Side-chain preferences of a nanobody modelled against the Sp100-rs HSR domain

The target is the HSR domain of a component of mouse Sp100-rs. Its binding site is a surface of helices and loops that mixes nonpolar and charged side chains.

Target sequence: GSPRMSTEQENTEMHLIECMLKHFKIQKVAISNAIRSTFPFLESLRDREFITGKMYEDLLDSCRSLVPVDKVIYRALEELEKKFDMTVLCKLFNEVNMEKYPDLNLLRRSFECGAK

Starting nanobody: QLQLVESGGGLVQPGGSLRLSCEASGSSSIISYMAWYRQAPGKQRELVAWISYKRYIHYADSVKGRFTISRDNAKNTVYLQMNSLRPEDTAIYYCAAEFWEDGKPREHWGKGTPVTVSS

The predicted pose of the binder on its target:
């Protein structure tokens, strides 16, 4: 069966999440520049409740008002930052997004722990 | 190397309850989220619920208020409490885990546990 995690192991994993959050904060502008279109990025966030339906509609309204896409994406990244967990990185760099937004490749690699 | 083993499926009458479990073993990586999907005959696999390592939760609209997902990080186990079951909940229920390994998201699936809701 699975080994049980100790309190020390759980604290270590929370520290990793904190380190990844710090890096995510630094990289938000670069990530927003790599995501050059809203579909499917924003829809996947709304569908997973990473952003609210109201936030999703506000972001789309911004696009209709000709706010640049990278600024719209940056606002979405700010919402992800508020509830940051490793799943944020997993959703950001999932296969669909990596195929749609190839400039994410170098950014994904910058999140490697222990392989730098 | 990661293995996911589902249990708790079976036959139940409408209005009944079942509790599914999914235990993850064989991984040293942080499991970023665990999820339940289901696939009814002739339909595409659909998300039922997910729960992140920090216990952020999402439910599909069709199960909100009836199903409850939870996880025990010490046991690497996710649970799905299914109450007020309906015939349309009949499906094979699959456990999935997503984890971050070597700078990449990785995903594993269990073999599934069947749930049948019928009179």
């Amino acid at each position: 069966g699975s080994p049980r995690m100790s309190t020390e192991q759980e604290n270590t994993e929370m520290h990793l999440i904190e380190c990844m959050l710090k890096h995510f904060k630094i990289q938000k502008v670069a990530i927003s520049n790599a995501i050059r279109s809203t579909f499917p990025f924003l829809e996947s966030l709304r569908d997973r409740e990473f952003i609210t339906g109201k936030m999703y509609e506000d972001l789309l309204d911004s696009c209709r008002s000709l706010v640049p896409v990278d600024k719209v994406i940056y606002r979405a990244l700010e919402e992800l930052e508020k509830k940051f967990d490793m799943t944020v990185l997993c959703k950001l760099f999932n296969e669909v997004n990596m195929e749609k937004y190839p400039d994410l490749n170098l950014l994904r690699r910058s999140f490697e722990c222990g392989a730098k | 190397q990661l293995q996911l083993v589902e249990s708790g499926g079976g036959l139940v009458q409408p209005g009944g309850s079942l509790r599914l479990s999914c235990e993850a073993s064989g991984s040293s990586s942080i499991i970023s989220y665990m999820a339940w999907y289901r696939q009814a005959p002739g339909k595409q696999r659909e998300l039922v619920a997910w729960i992140s390592y920090k216990r952020y939760i999402h439910y599909a609209d069709s199960v909100k208020g009836r199903f409850t997902i939870s996880r025990d990080n010490a046991k690497n186990t996710v649970y799905l409490q299914m109450n007020s079951l309906r015939p349309e909940d009949t499906a094979i229920y699959y456990c999935a885990a997503e984890f971050w390994e070597d700078g990449k998201p990785r995903e594993h699936w269990g073999k599934g546990t069947p749930v049948t809701v019928s009179s």

Each round mutates the parent sequence, meaning the best design so far, and is compared with it. All structures and binding outcomes here are computed predictions, and none is measured.

1. The binder changes E to W at position 98 and D to K at position 102, both in CDR3. E98 lies against target C90 and forms a salt bridge with K91, while D102 grazes target E112. With these mutations in place, predicted affinity is far lower. The variant cannot be placed reliably, and the lost charge pair is one possible cause. The parent sequence stands.

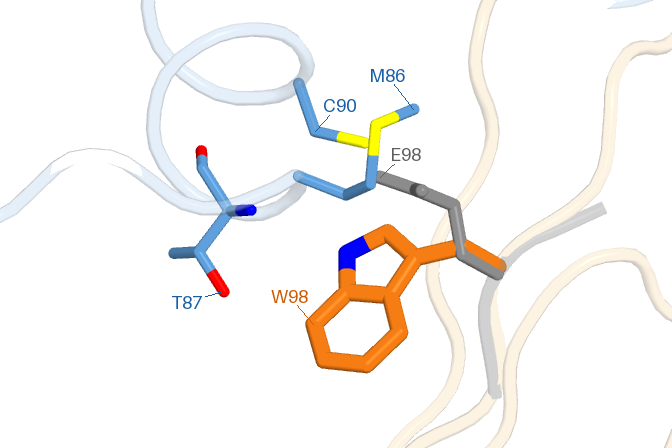
E to W at position 98 near target M86, T87 and C90, with the parent overlaid on the new pose (old side chain gray, new orange, target blue). Each close-up shows one of several predicted models, with close polar atoms joined by dashes; the text goes by what most predictions agree on, which may be fewer bonds.

2. The mutations are S to Y at position 52 (CDR2) and W to S at position 100 (CDR3). S52 hydrogen-bonds to target D85, and W100 covers target M86, L89, C90 and F93. The computed binding call is a large loss, and neither is kept. No dependable pose emerges. Serine may leave the nonpolar patch uncovered, or tyrosine may crowd D85.

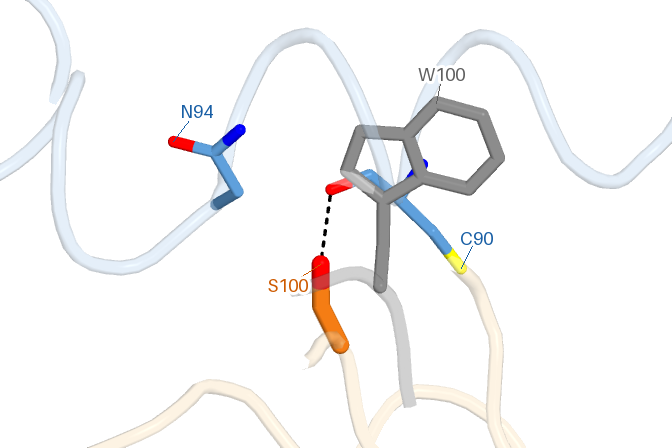
W to S at position 100, with the parent overlaid on the new pose and target C90 and N94 drawn.

3. This round changes Y to T at position 33 (CDR1) and Y to M at position 53 (CDR2). Y33 skims target R48, T87 and K91, whereas Y53 hydrogen-bonds to target E13 and rests on E13, M14 and I17. The predicted effect is unfavorable, so the parent sequence remains. In a shifted pose, T33 hydrogen-bonds to target T87 and M53 contacts target E13, I17 and M86. Methionine lacks the hydroxyl that suits E13, which may contribute.

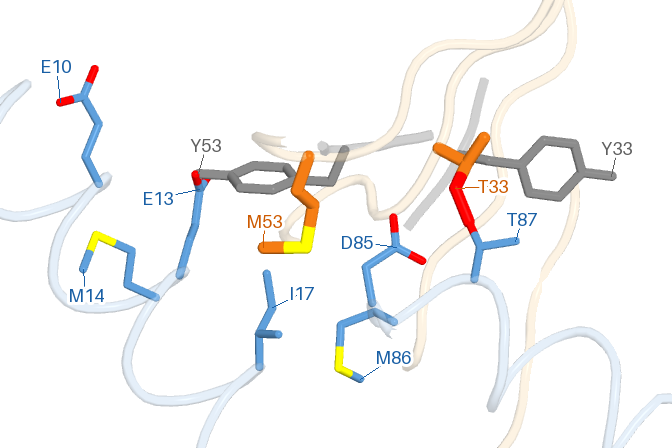
Y to M at position 53 and Y to T at position 33, among target E13, M14, I17, M86 and T87.

4. CDR2 takes Y to V at position 56 and Y to K at position 59. Y56 leans on target K83 and D85, and Y59 only just reaches target E49. Together the mutations sharply lower expected affinity and are dropped. The resulting contacts are uncertain, though valine may be too short to replace the ring.

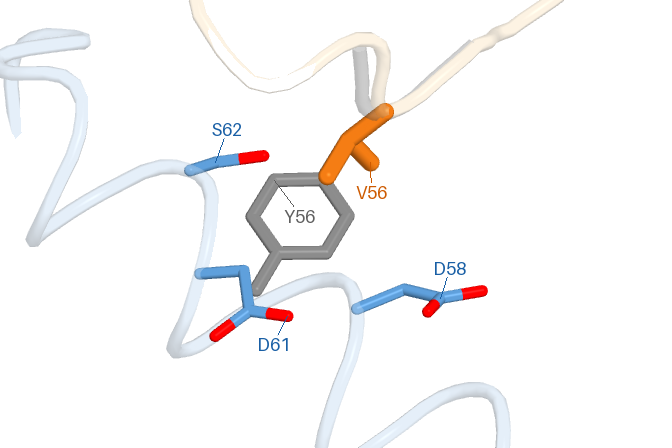
Y to V at position 56, with the parent overlaid on the new pose and target D58, D61 and S62 drawn.

5. The binder changes S to F at position 32 (CDR1) and S to R at position 52. S32 sits against target M86 and T87, and S52 hydrogen-bonds to target D85. This variant is predicted to fall far short of the parent sequence, which stays. Its placement is unresolved, perhaps because one or both serine sites lack room for a large side chain.

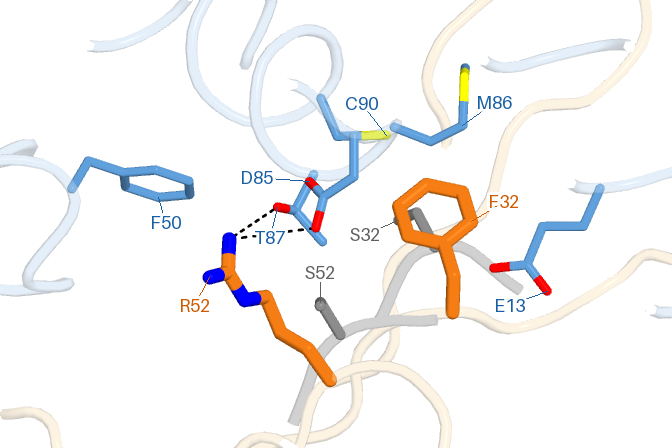
S to F at position 32 and S to R at position 52, with target D85, M86 and T87.

6. E to W at position 98 is made alone, replacing the glutamate that touches target C90 and pairs with K91. The modelled comparison strongly favors keeping the parent sequence. The variant has no trustworthy pose, so this mutation is damaging even without the change at position 102. Lost charge, added bulk or both could be responsible.

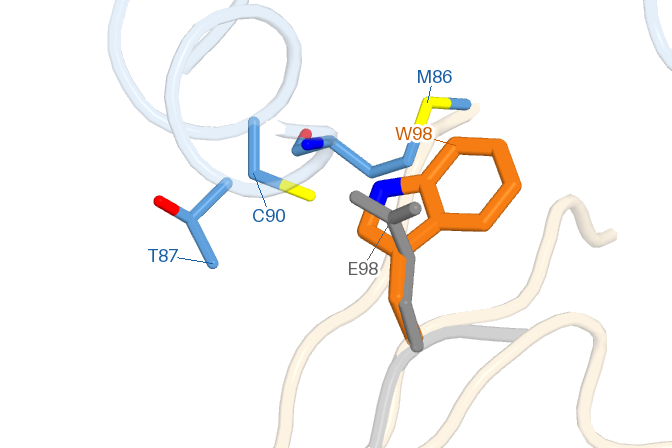
E to W at position 98, with the parent overlaid on the new pose and target M86, T87 and C90 drawn.

7. The mutations are Y to A at position 53 and K to W at position 54. Y53 engages target E13, M14 and I17. K54 lies along target M14, I17 and D85, hydrogen-bonding to the F84 backbone and, through its own backbone, to D85. Once both are in the sequence, affinity is expected to be much lower, and they are discarded. The geometry is uncertain, but alanine presumably gives up the ring's contacts, and tryptophan may fit poorly where lysine lay.

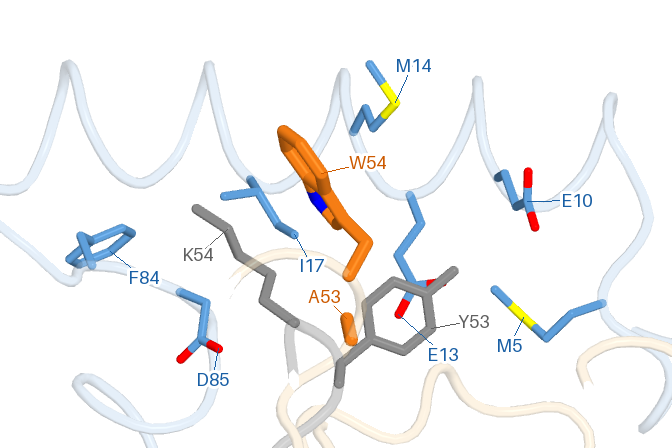
Y to A at position 53 and K to W at position 54, with target E13, M14, I17, F84 and D85.

8. This round changes W to D at position 50 (CDR2) and P to L at position 105 (CDR3). W50 rests against target R48 and F50, and P105 against target C90 and F93. The predicted call is a heavy loss of binding, leaving the parent sequence in place. No reliable complex is obtained. Aspartate removes an aromatic surface and might repel target E49, while leucine might be too bulky.

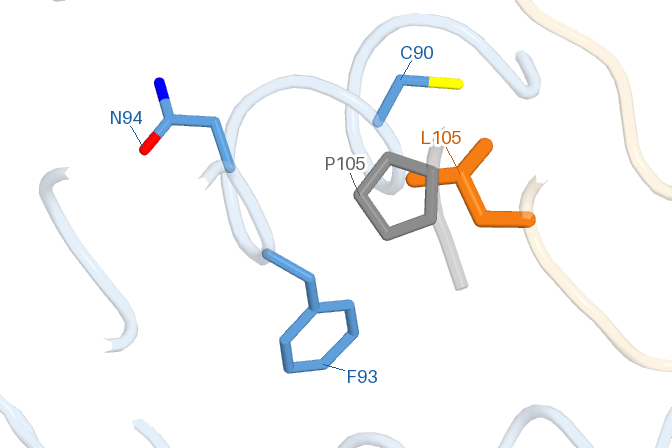
P to L at position 105, with target C90, F93 and N94.

9. CDR3 takes D to R at position 102 and G to R at position 103. D102 brushes target E112, and the G103 backbone hydrogen-bonds to target R108. The computed effect on binding is roughly null, and the parent sequence is retained. R103 keeps that bond, contacts target R109 and forms a salt bridge with E112, while R102 bonds backbone to backbone with target K116. Losses elsewhere, including the hydrogen bond from binder H58 to target E49, may offset these additions.

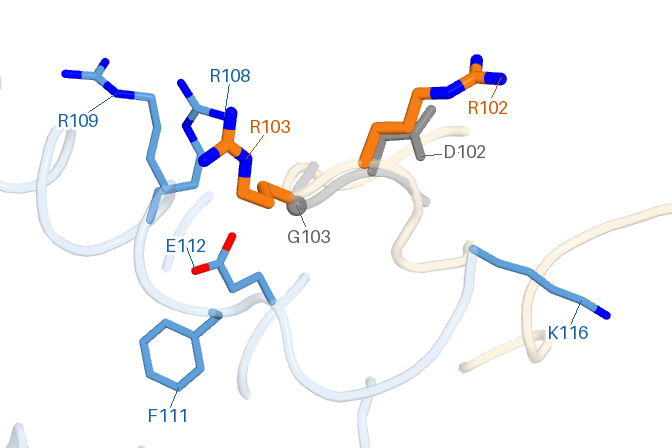
G to R at position 103 and D to R at position 102, beside target R108, R109, E112 and K116.

10. The binder changes K to T at position 54 and Y to F at position 56. K54 contacts target M14, I17, F84 and D85, and Y56 contacts target K83 and D85. The pair slightly lowers predicted affinity and is not carried forward. T54 keeps most of lysine's contacts but trades the hydrogen bond to target F84 for one to D85, and F56 retains only target K83. Either small change could explain the difference.

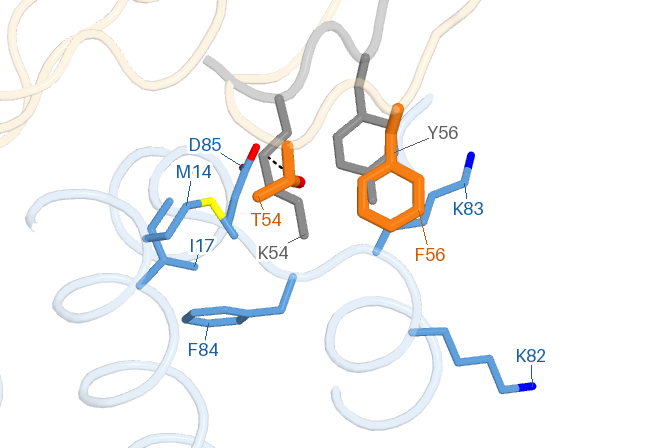
K to T at position 54 and Y to F at position 56, with target M14, I17, K83, F84 and D85.

11. The single mutation is P to R at position 105, where proline meets target C90 and F93. In the prediction, this binder performs far worse than the parent sequence and is set aside. It cannot be positioned with confidence. A long, charged side chain probably suits this nonpolar spot poorly.

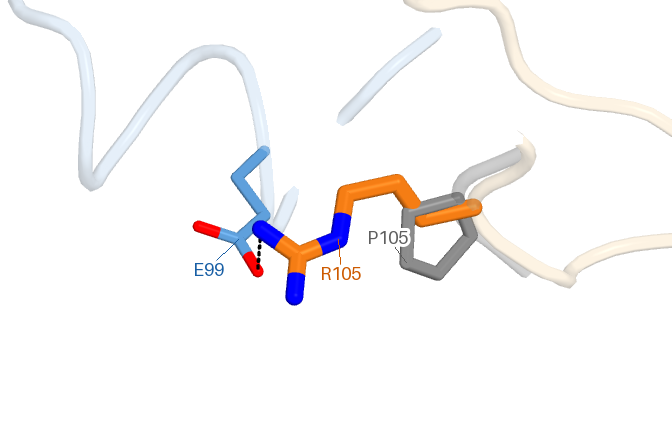
P to R at position 105, with the parent overlaid on the new pose and target E99 drawn.

12. The mutations are S to R at position 32 and W to F at position 100. S32 adjoins target M86 and T87, and W100 spans target M86, L89, C90 and F93. The parent sequence holds a large advantage in modelled binding and is kept. The variant's contacts are unresolved. Arginine may crowd the interface, or the smaller ring may cover too little.

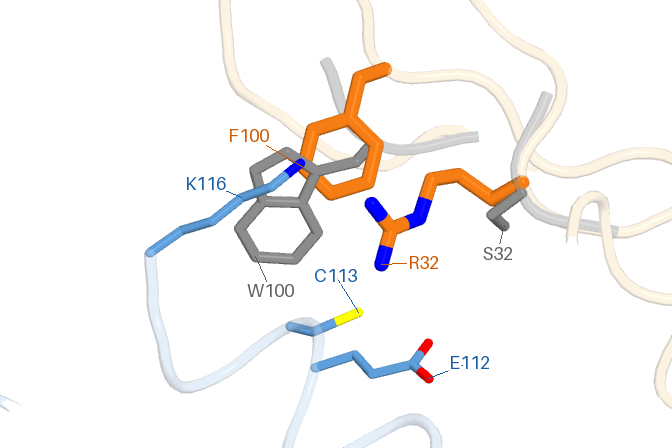
W to F at position 100 and S to R at position 32, with the parent overlaid on the new pose and target E112, C113 and K116 drawn.

13. This round changes Y to L at position 33 and K to R at position 104 (CDR3). Y33 makes glancing contact with target R48, T87 and K91, and K104 lies against the like-charged target R108. With both in place, predicted affinity is far higher, and the variant becomes the parent sequence. L33 settles against target T87, while R104 stays near R108 without resting on it. Binder E98 gains a hydrogen bond to target T87, and binder W50 one to the target R48 backbone. Leucine may let its neighbors seat better, although neither mutation is tested alone.

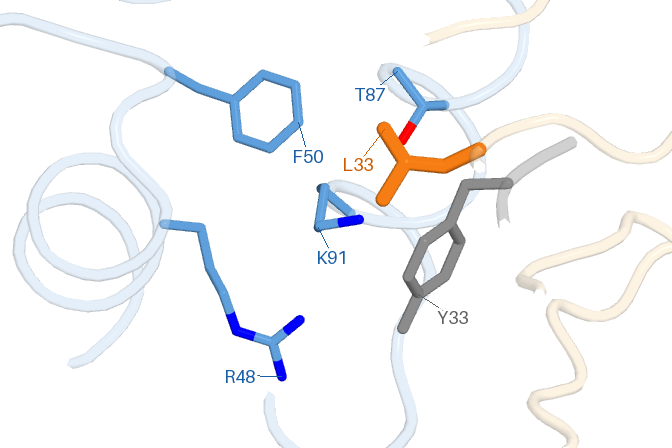
Y to L at position 33, among target R48, F50, T87 and K91.

14. The binder changes K to S at position 54 and P to A at position 105. K54 now contacts target M14, F84 and D85, and P105 contacts target C90 and F93. The computed binding call is a gain, and both mutations pass into the parent sequence. S54 hydrogen-bonds to target D85, and A105 touches target C90 and N94. Binder E107 gains a salt bridge with target R48, and framework L47 meets target E49. Replacing the rigid proline may let CDR3 adjust.

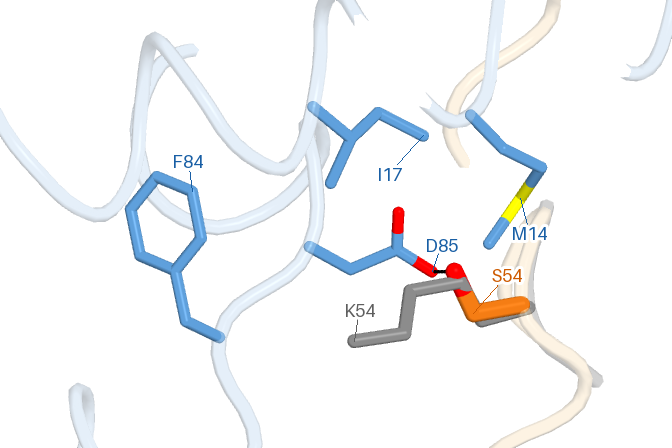
K to S at position 54, with target M14, I17, F84 and D85.

15. The single mutation is S to K at position 54, where serine hydrogen-bonds to target D85 through its side chain and backbone. A slight advantage in predicted binding goes to the variant, which is adopted. K54 keeps the backbone bond, reaches the target F84 backbone and lies along M14, I17 and D85, so its length probably helps. Since serine is the slightly weaker choice here, the gain in round 14 is attributable to alanine at position 105.

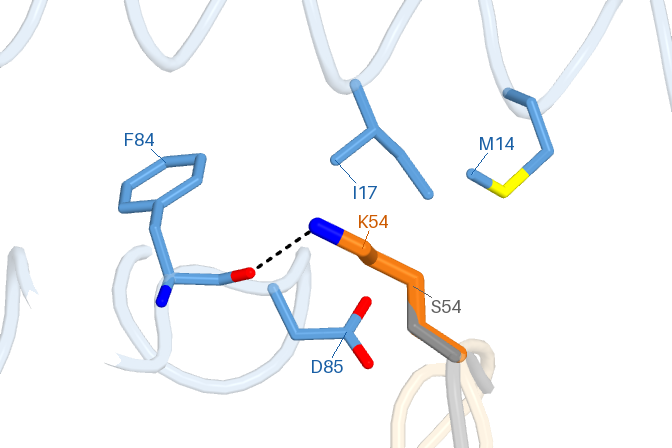
S to K at position 54, with target M14, I17, F84 and D85.

The best design comes from round 15 and differs from the start by L33, R104 and A105. It has a confidently modelled interface and far better predicted binding than the starting nanobody.

Final sequence: QLQLVESGGGLVQPGGSLRLSCEASGSSSIISLMAWYRQAPGKQRELVAWISYKRYIHYADSVKGRFTISRDNAKNTVYLQMNSLRPEDTAIYYCAAEFWEDGRAREHWGKGTPVTVSS

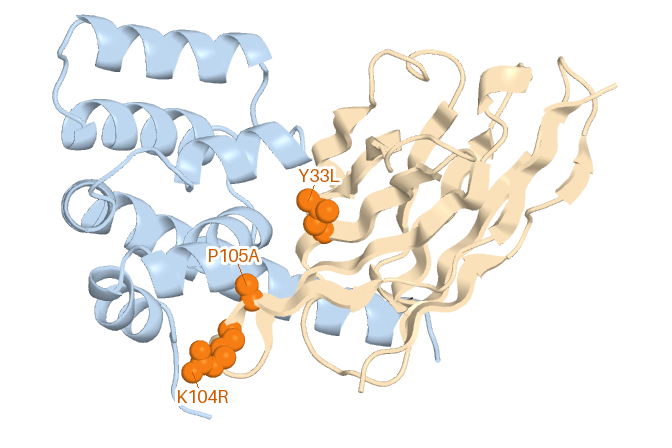
The whole final complex, with the target pale blue, the binder pale orange and side chains that differ from the start as orange spheres.

Against this target, the predictions favor a binder with tryptophan at position 100 over the nonpolar patch of target M86, L89, C90 and F93, and glutamate at position 98 to engage target T87 and K91. In CDR2 they favor aromatics at positions 50, 53 and 56, with the tyrosine at 53 bonding to target E13, and they mildly prefer lysine at 54. Small residues suit positions 32 and 52, beside target D85 to T87, and alanine is preferred to proline at 105. Leucine at 33 and arginine at 104 are favored as a pair.

The clearest choices to avoid are tryptophan at 98 and arginine at 105, each predicted to be very costly alone. Bulk at 32 or 52 and loss of the aromatics at 50, 53, 56 or 100 also appear unfavorable, although that evidence comes only from paired mutations. Arginines at 102 and 103 add local contacts without improving predicted binding.